Biochemist: The target is a tail assembly chaperone: MTAFTLDDIRAYAEEKYADVTITLPDAERESGEFKVVMLNPLRLGKEARDEVSRLQAVLDKNKDADEEDDVDQEAVLREVLGTVCERPIQGEKLNAALSDLTMVAAVFDKYTKGTSAGEA

The starting binder is a nanobody: QVQLVESGGGLVQAGGSLRLSCAASGFTIGILLMAWFRRAPGKEREFVAAIDYFFGNTFYTDSVKGRFTISRDHAKNTVSLQMNSLRPEDTAVYYCATKLIFRKGKYWGQGTRVTVSA

Backbone model:
């Protein structure tokens, strides 16, 4: 390999700073599936980054206290998951499919671990 | 069951450095935050530093800013506290803590003792 091309740079960035994809069932599509792309934080536009930062500050409430917080974690996490989606419709379909807290927790865990892969 | 195990405490002279580690295990659900607290003799436990899980934003109590650095290792599920320019008033038992999504309160380690001699 004699040069590090623009395509090489793109491939490296996509591998190192991966997005997270979730496939939802969608009987109205030929494939039977609808793809949700949750963007790596580094690919978020400014408005989405600012919103995630605000929501993260809510989740960090009482970080420095020994007491329980009163944050509605489900509402905040669902908002984060929707905000990081590539397109708003993806966030809407994702949140509609997450019918209980265990599913919200699972997607959140997948997203945080999947977007952190390049840091290890 | 969630377990947090601290290590790296010890005796050090003022101006010295120590690196604390906390190994976390038993997680089947996502982490929101990992933190260090400390309890000096005769005092209540106080916040030292935290790192959140999305962007790795770090937070420090004023008395340790510029001297302590919190960091995490996703692959090993560890959080570390690099403590530089140590002072006798940093003498305390240091506790690792984590906050998990959809779980009340924080989970705590047993603590590791740090003694800074004049």
């Amino acid at each position: 390999m004699t040069a590090f091309t623009l395509d090489d740079i793109r491939a490296y960035a996509e591998e190192k700073y991966a997005d997270v994809t979730i496939t939802l069932p969608d009987a109205e599509r030929e494939s039977g599936e609808f793809k949700v792309v949750m963007l790596n934080p580094l690919r978020l536009g400014k408005e989405a980054r600012d919103e995630v930062s605000r929501l993260q500050a809510v989740l960090d409430k009482n970080k420095d206290a020994d007491e329980e917080d009163d944050v509605d974690q489900e509402a905040v996490l669902r908002e984060v998951l929707g905000t990081v989606c590539e397109r708003p419709i993806q966030g809407e379909k994702l949140n509609a499919a997450l019918s209980d807290l265990t599913m919200v927790a699972a997607v959140f865990d997948k997203y945080t671990k999947g977007t952190s892969a390049g840091e290890a | 069951q969630v377990q947090l195990v601290e290590s790296g405490g010890g005796l050090v002279q003022a101006g010295g450095s120590l690196r604390l580690s906390c190994a976390a295990s038993g997680f089947t659900i996502g982490i929101l935050l990992m933190a260090w607290f400390r309890r000096a003799p005769g005092k209540e436990r106080e916040f030292v530093a935290a790192i959140d899980y999305f962007f790795g934003n770090t937070f420090y109590t004023d008395s340790v800013k510029g001297r302590f650095t919190i960091s995490r290792d996703h692959a090993k599920n560890t959080v570390s506290l690099q403590m530089n320019s140590l002072r006798p008033e940093d003498t305390a038992v240091y506790y690792c803590a984590t906050k998990l999504i959809f779980r009340k309160g924080k989970y705590w380690g047993q603590g590791t003792r740090v003694t800074v001699s004049a």

Where do they meet?

Structural biologist: Mostly along the target's helices. The binder's CDR2 lies against target V52, Q56 and F108, while CDR3 reaches L77, L101 and A105. Framework and CDR3 residues also meet a largely acidic target loop, K63 to D69. Numbering is sequential along each chain, with no antibody scheme. All structures and binding outcomes here are computed predictions, not measurements.

Biochemist: What does the binder substitution F102→M do?

Structural biologist: This CDR3 ring rests against target Q73, E74, L77, L101, V104 and A105. With methionine, predicted binding is improved, and this design becomes the template for further substitutions. M102 keeps the backbone hydrogen bond to Q73 but packs only against L101. Lost packing doesn't explain the gain, though adjustments elsewhere may contribute, such as binder K99 bonding to the target's L59 backbone.

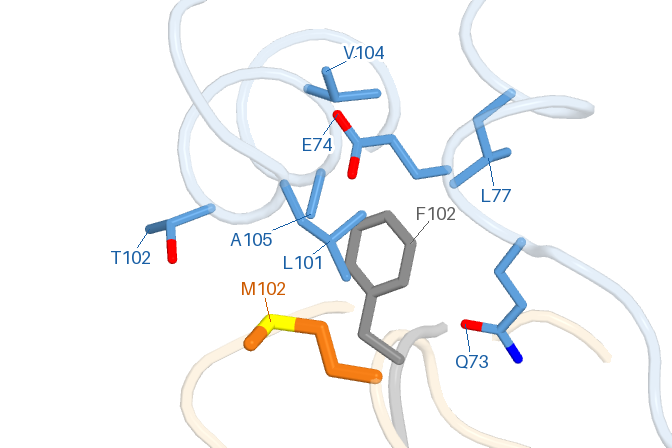
F102→M, with the old side chain gray, the new one orange, and target residues including Q73, L77 and L101 blue. Dashes in these pictures mark polar contacts in a single prediction; the discussion ignores those that don't recur across predictions.

Biochemist: And G105→R, further along CDR3?

Structural biologist: The glycine only grazes target E68. Predicted binding is essentially unchanged, so the template stays. Arginine leans against E68, but no salt bridge appears.

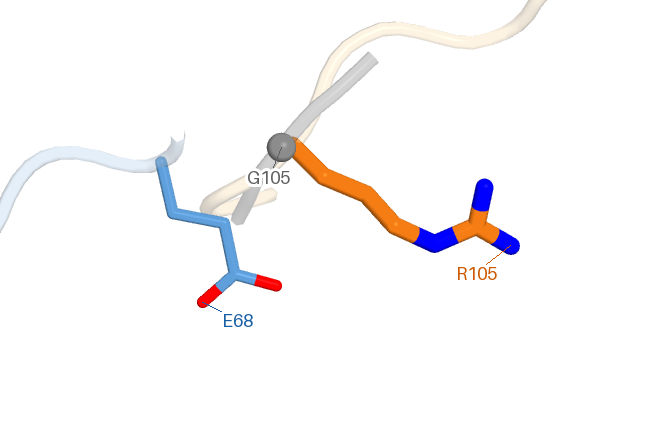
G105→R beside target E68.

Biochemist: What about Y53→T/K104→W/G105→K/K106→S?

Structural biologist: Y53 in CDR2 touches target T112. In CDR3, K104 and, faintly, G105 meet target E68, while K106 hydrogen-bonds to the backbone of N62 and A65. The design is predicted to bind far worse, with no reliable placement. Losing the K106 bonds may matter, but no substitution is isolated.

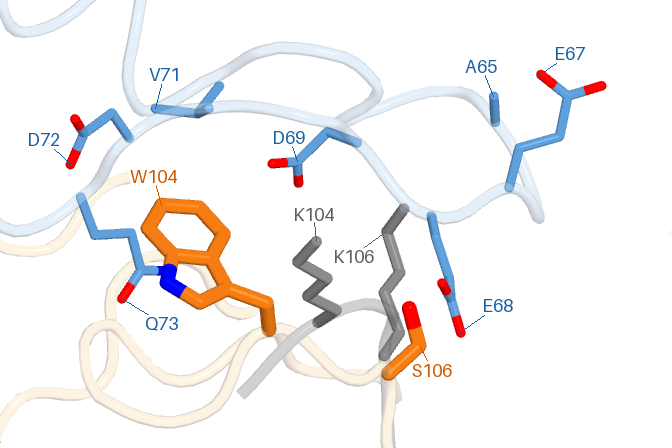
K106→S and K104→W overlaid on the template's pose, near target A65, E68 and D69.

Biochemist: How does D52→N fare in CDR2?

Structural biologist: The aspartate sits against target Q56 and the like-charged D60. Predicted binding is reduced. Asparagine keeps the Q56 contact, removes the repulsion and hydrogen-bonds to D60, so the contacts leave this result unexplained.

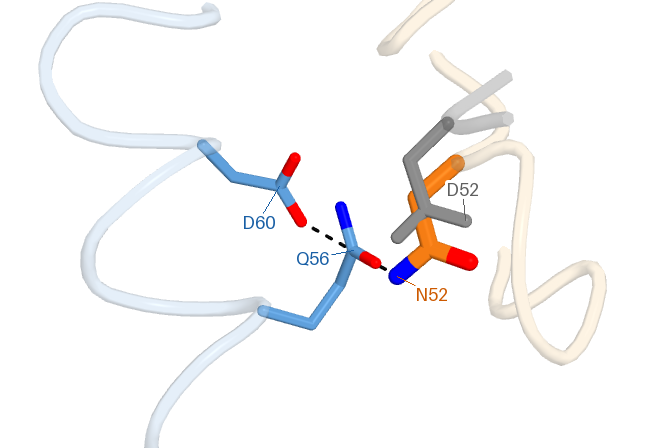
D52→N with target Q56 and D60.

Biochemist: And nearby, F54→I?

Structural biologist: F54 lies among target V52, Q56, V80, V84, F108, Y111 and T112. Isoleucine is predicted to bind better and joins M102 in the template. It retains V52, Q56, V80, F108 and the backbone bond to Q56. A compact branched side chain may fit this mostly hydrophobic patch more comfortably than a ring.

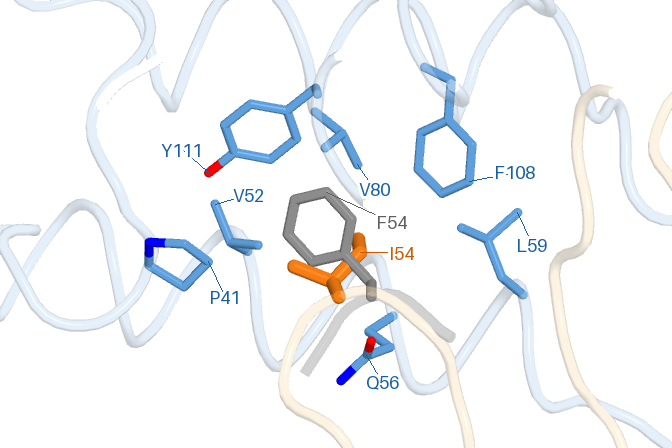
F54→I among target V52, Q56, V80 and F108.

Biochemist: What happens with D52→E?

Structural biologist: In this template, D52 hydrogen-bonds to target Q56 and touches D60. Predicted binding is sharply reduced. Glutamate keeps that bond and remains near D60's negative charge, but no longer packs against it. Since the charge is the same, the extra length may be hard to accommodate.

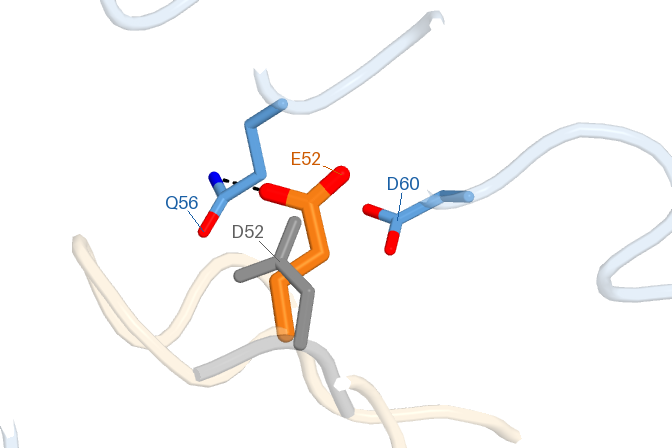
D52→E next to target Q56 and D60.

Biochemist: And K106→D in CDR3?

Structural biologist: The lysine bonds to the target backbone at N62 and A65 and rests on K63. This design is predicted to bind far worse and has no dependable pose. Aspartate cannot donate those hydrogen bonds, and the acidic loop probably repels it.

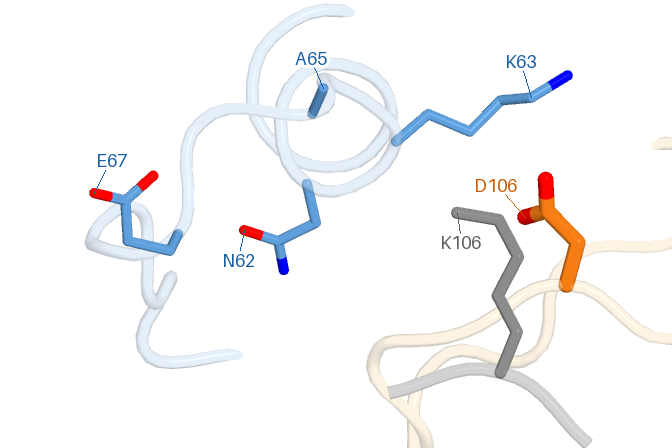
K106→D by target N62, K63, A65 and E67.

Biochemist: What of G30→T/L33→I/F55→Y/L100→D?

Structural biologist: In CDR1, G30 skims target A105, F108 and D109, and L33 touches K63. Binder F55 covers target P41, R49, V52, S53 and Q56, while binder L100 brushes Q73. Predicted binding is greatly reduced, and the pose is uncertain. A hydroxyl at 55 or a charge at 100 could be unwelcome, but the effects can't be separated.

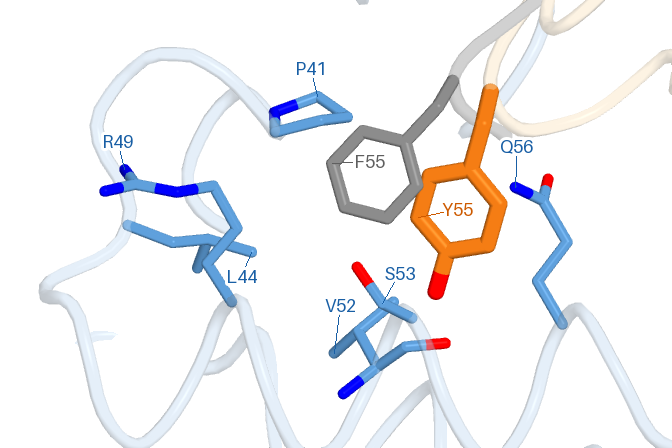
F55→Y overlaid on the template's pose, facing target P41, R49, V52 and Q56.

Biochemist: And F55→S/L100→M/I101→T/G105→D?

Structural biologist: F55 covers the patch around target V52, and binder I101 meets target L77, L101, A105 and F108. L100 and G105 hardly touch the target. The combination is predicted to bind much worse, with no convincing placement. Making two hydrophobic contact residues small and polar is a plausible cause.

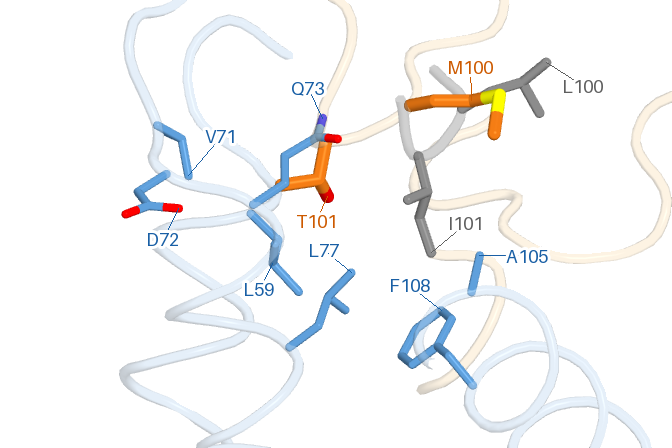
I101→T and L100→M overlaid on the template's pose, near target Q73, L77 and F108.

Biochemist: What does F59→Y do alone?

Structural biologist: This CDR2 ring lies against target K63. With tyrosine, predicted binding is reduced. It keeps K63 and adds a hydrogen bond to D60, but binder I29 loses target A105 and binder R103 loses its backbone bond to Q73. The new bond may come at the expense of fit elsewhere.

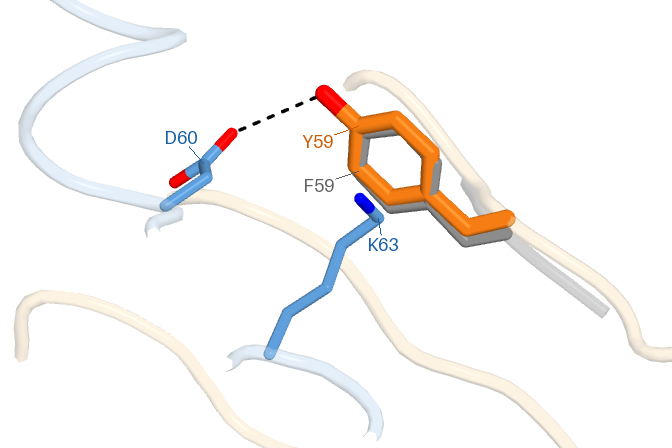
F59→Y beside target D60 and K63.

Biochemist: How about Y53→G/I54→Y/L100→Y/G105→A?

Structural biologist: I54 nestles among target V52, Q56, V80 and F108, while the others make only glancing contact. The design is predicted to bind far worse, and no trustworthy pose emerges. Tyrosine may crowd the patch at 54, and glycine may loosen CDR2, though neither is tested alone.

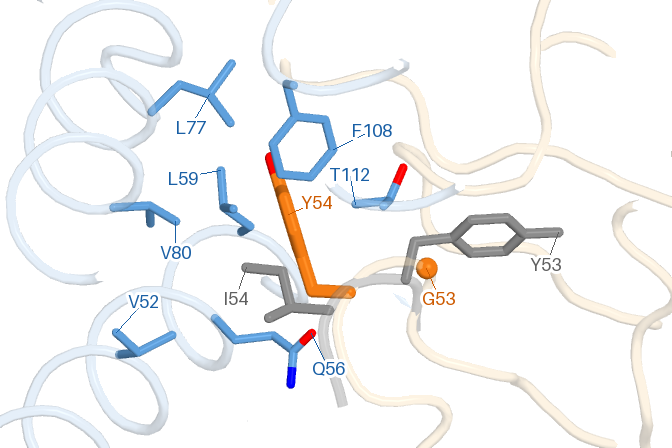
I54→Y and Y53→G overlaid on the template's pose, with target V52, V80, F108 and T112.

Biochemist: And L32→I/K99→R/M102→F/K106→R?

Structural biologist: Binder L32 touches target L59 and F108. K99 forms a salt bridge with target D69 and bonds to the backbone of L59 and K61. M102 meets target Q73 and L101, and K106 holds N62 and A65. Predicted binding is greatly reduced. Without a reliable pose the cause is unclear, but the charges are preserved, which points toward shape.

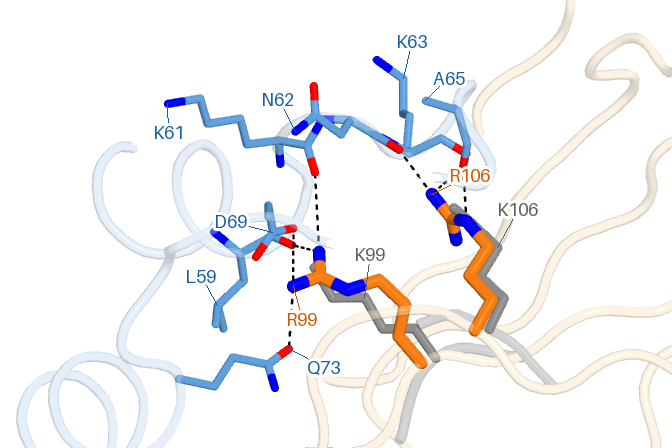
K106→R and K99→R near target L59, N62, A65 and D69.

Biochemist: What comes of G30→W/D52→K/F55→L/L100→Y?

Structural biologist: D52 meets target Q56 and D60, F55 covers the V52 patch, and G30 and L100 sit at the margins. This design is predicted to bind much worse. K52 forms a salt bridge with target D60 and W30 reaches A105, but L55 keeps only P41 and V52, and Y100 has no lasting contact. The binder shifts, losing contacts from its L32, L33 and F37, which may outweigh the new charge pair.

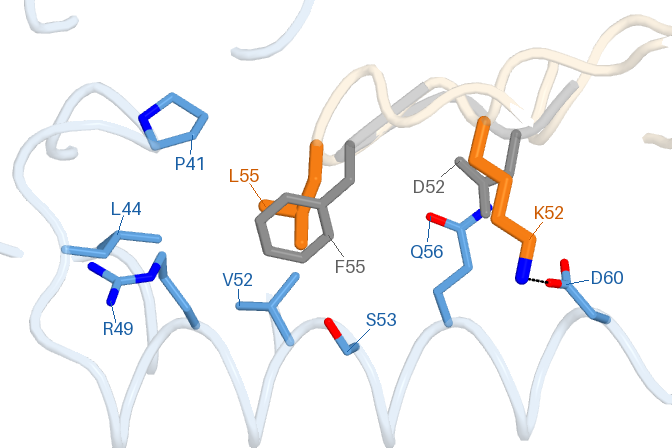
F55→L and D52→K with target P41, V52, Q56 and D60.

Biochemist: And K99→R/L100→I/I101→V/M102→F, all in CDR3?

Structural biologist: K99 holds target D69, L59 and K61, L100 brushes Q73, and I101 and M102 share the hydrophobic surface around target L101. Predicted binding is improved, and all four enter the template. R99 keeps only the D69 salt bridge, and I100 makes no persistent contact. V101 retains target L77, A105 and F108, while F102 regains its broad starting contacts. Binder T28, G30 and G105 gain backbone bonds to target K113, D109 and E68, respectively. The smaller valine may make room for the ring, which would explain why methionine does better beside isoleucine, but the credit belongs to the set.

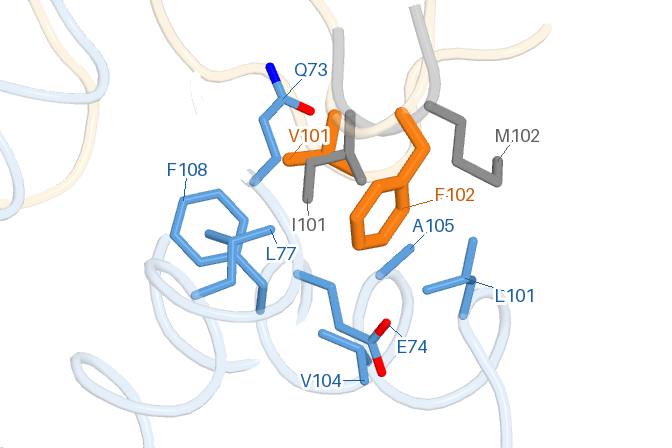
M102→F and I101→V against target L77, L101, A105 and F108.

Biochemist: What about I29→Y/D52→N/Y53→F/G105→A?

Structural biologist: I29 rests on target D109, D52 bonds to Q56, Y53 skims Q56 and T112, and G105 bonds to E68. Predicted binding is sharply reduced. Y29 moves to target T102 and A105, N52 bonds to D60 instead, and binder F53 and A105 make only faint contact. The backbone bonds from binder positions 28, 30 and 105 disappear, which probably contributes.

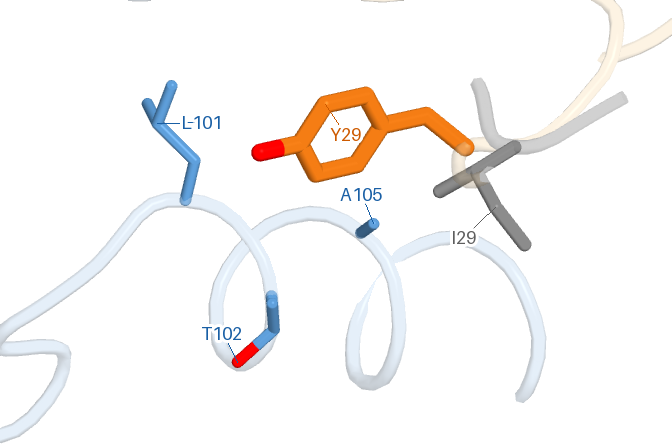
I29→Y near target L101, T102 and A105, with the template overlaid on the new pose.

Biochemist: And F59→Y/V101→D/F102→M/K106→V?

Structural biologist: F59 touches target K63, V101 and F102 cover the surface around L77, and K106 holds N62 and A65. The design is predicted to bind far worse and cannot be placed reliably. A charge on that hydrophobic surface and the loss of the lysine's bonds are both likely liabilities.

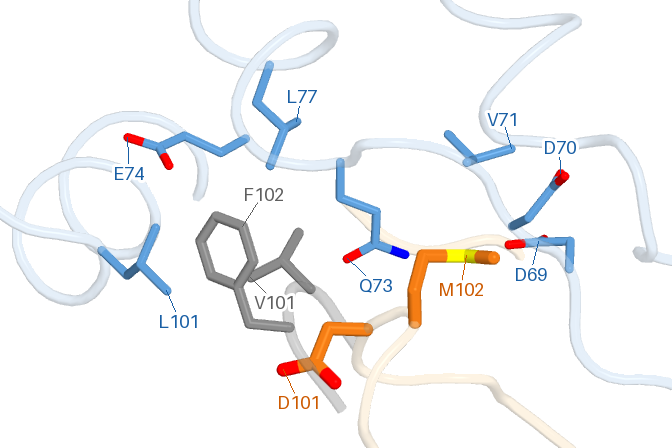
F102→M and V101→D overlaid on the template's pose, near target Q73, E74, L77 and L101.

Biochemist: How does T28→E/F55→H/F59→Q/G105→Y fare?

Structural biologist: T28 and G105 make backbone bonds to target K113 and E68, F55 covers the V52 patch, and F59 lies on K63. Predicted binding is greatly reduced, with no credible pose. Replacing both phenylalanines with more polar residues may weaken packing, though the other substitutions could matter too.

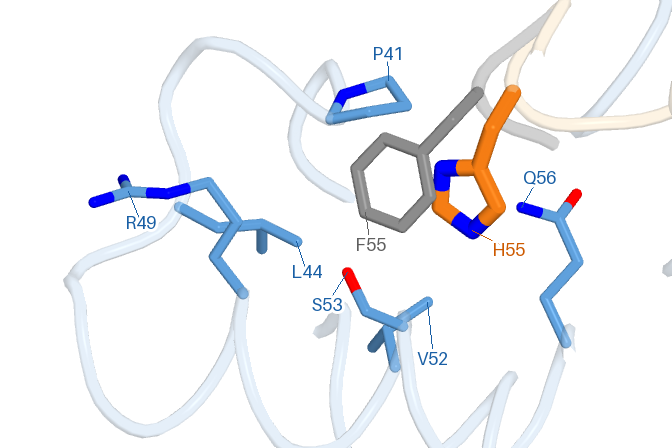
F55→H overlaid on the template's pose, facing target P41, R49, V52 and Q56.

Biochemist: Which design is best overall?

Structural biologist: The one carrying F54→I/K99→R/L100→I/I101→V, with position 102 back to phenylalanine. It is predicted to bind far better than the start, with a confidently modelled interface: QVQLVESGGGLVQAGGSLRLSCAASGFTIGILLMAWFRRAPGKEREFVAAIDYIFGNTFYTDSVKGRFTISRDHAKNTVSLQMNSLRPEDTAVYYCATRIVFRKGKYWGQGTRVTVSA

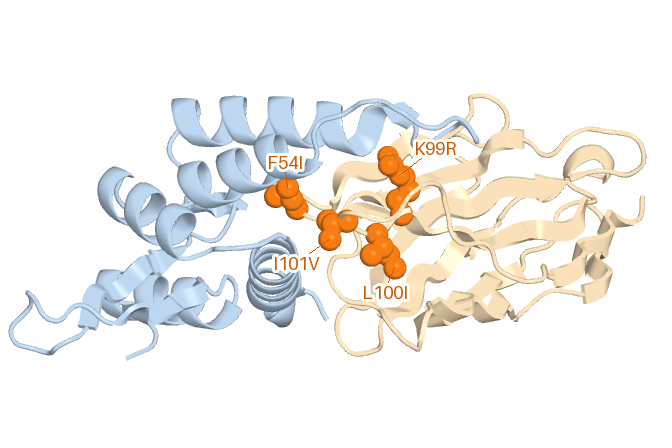
The final complex, with the target pale blue, the binder pale orange, and side chains that differ from the start as orange spheres.

Biochemist: So what does this target want from a binder?

Structural biologist: The predictions favor well-fitted hydrophobic side chains on its helices: a compact isoleucine at 54 against target V80 and F108, phenylalanine at 55 over P41 and V52, and valine at 101 with phenylalanine at 102 around L77 and A105. At the acidic loop they favor positive residues, with arginine at 99 pairing with target D69 and lysine at 106 bonding to the backbone. Support for the choices at 55, 99 and 101, and for the ring at 102, comes only from combined substitutions.

They also favor keeping binder D52 and F59, even over replacements that add a hydrogen bond to target D60. They disfavor an acid at 106 and, less certainly, polar side chains at 55 or 101.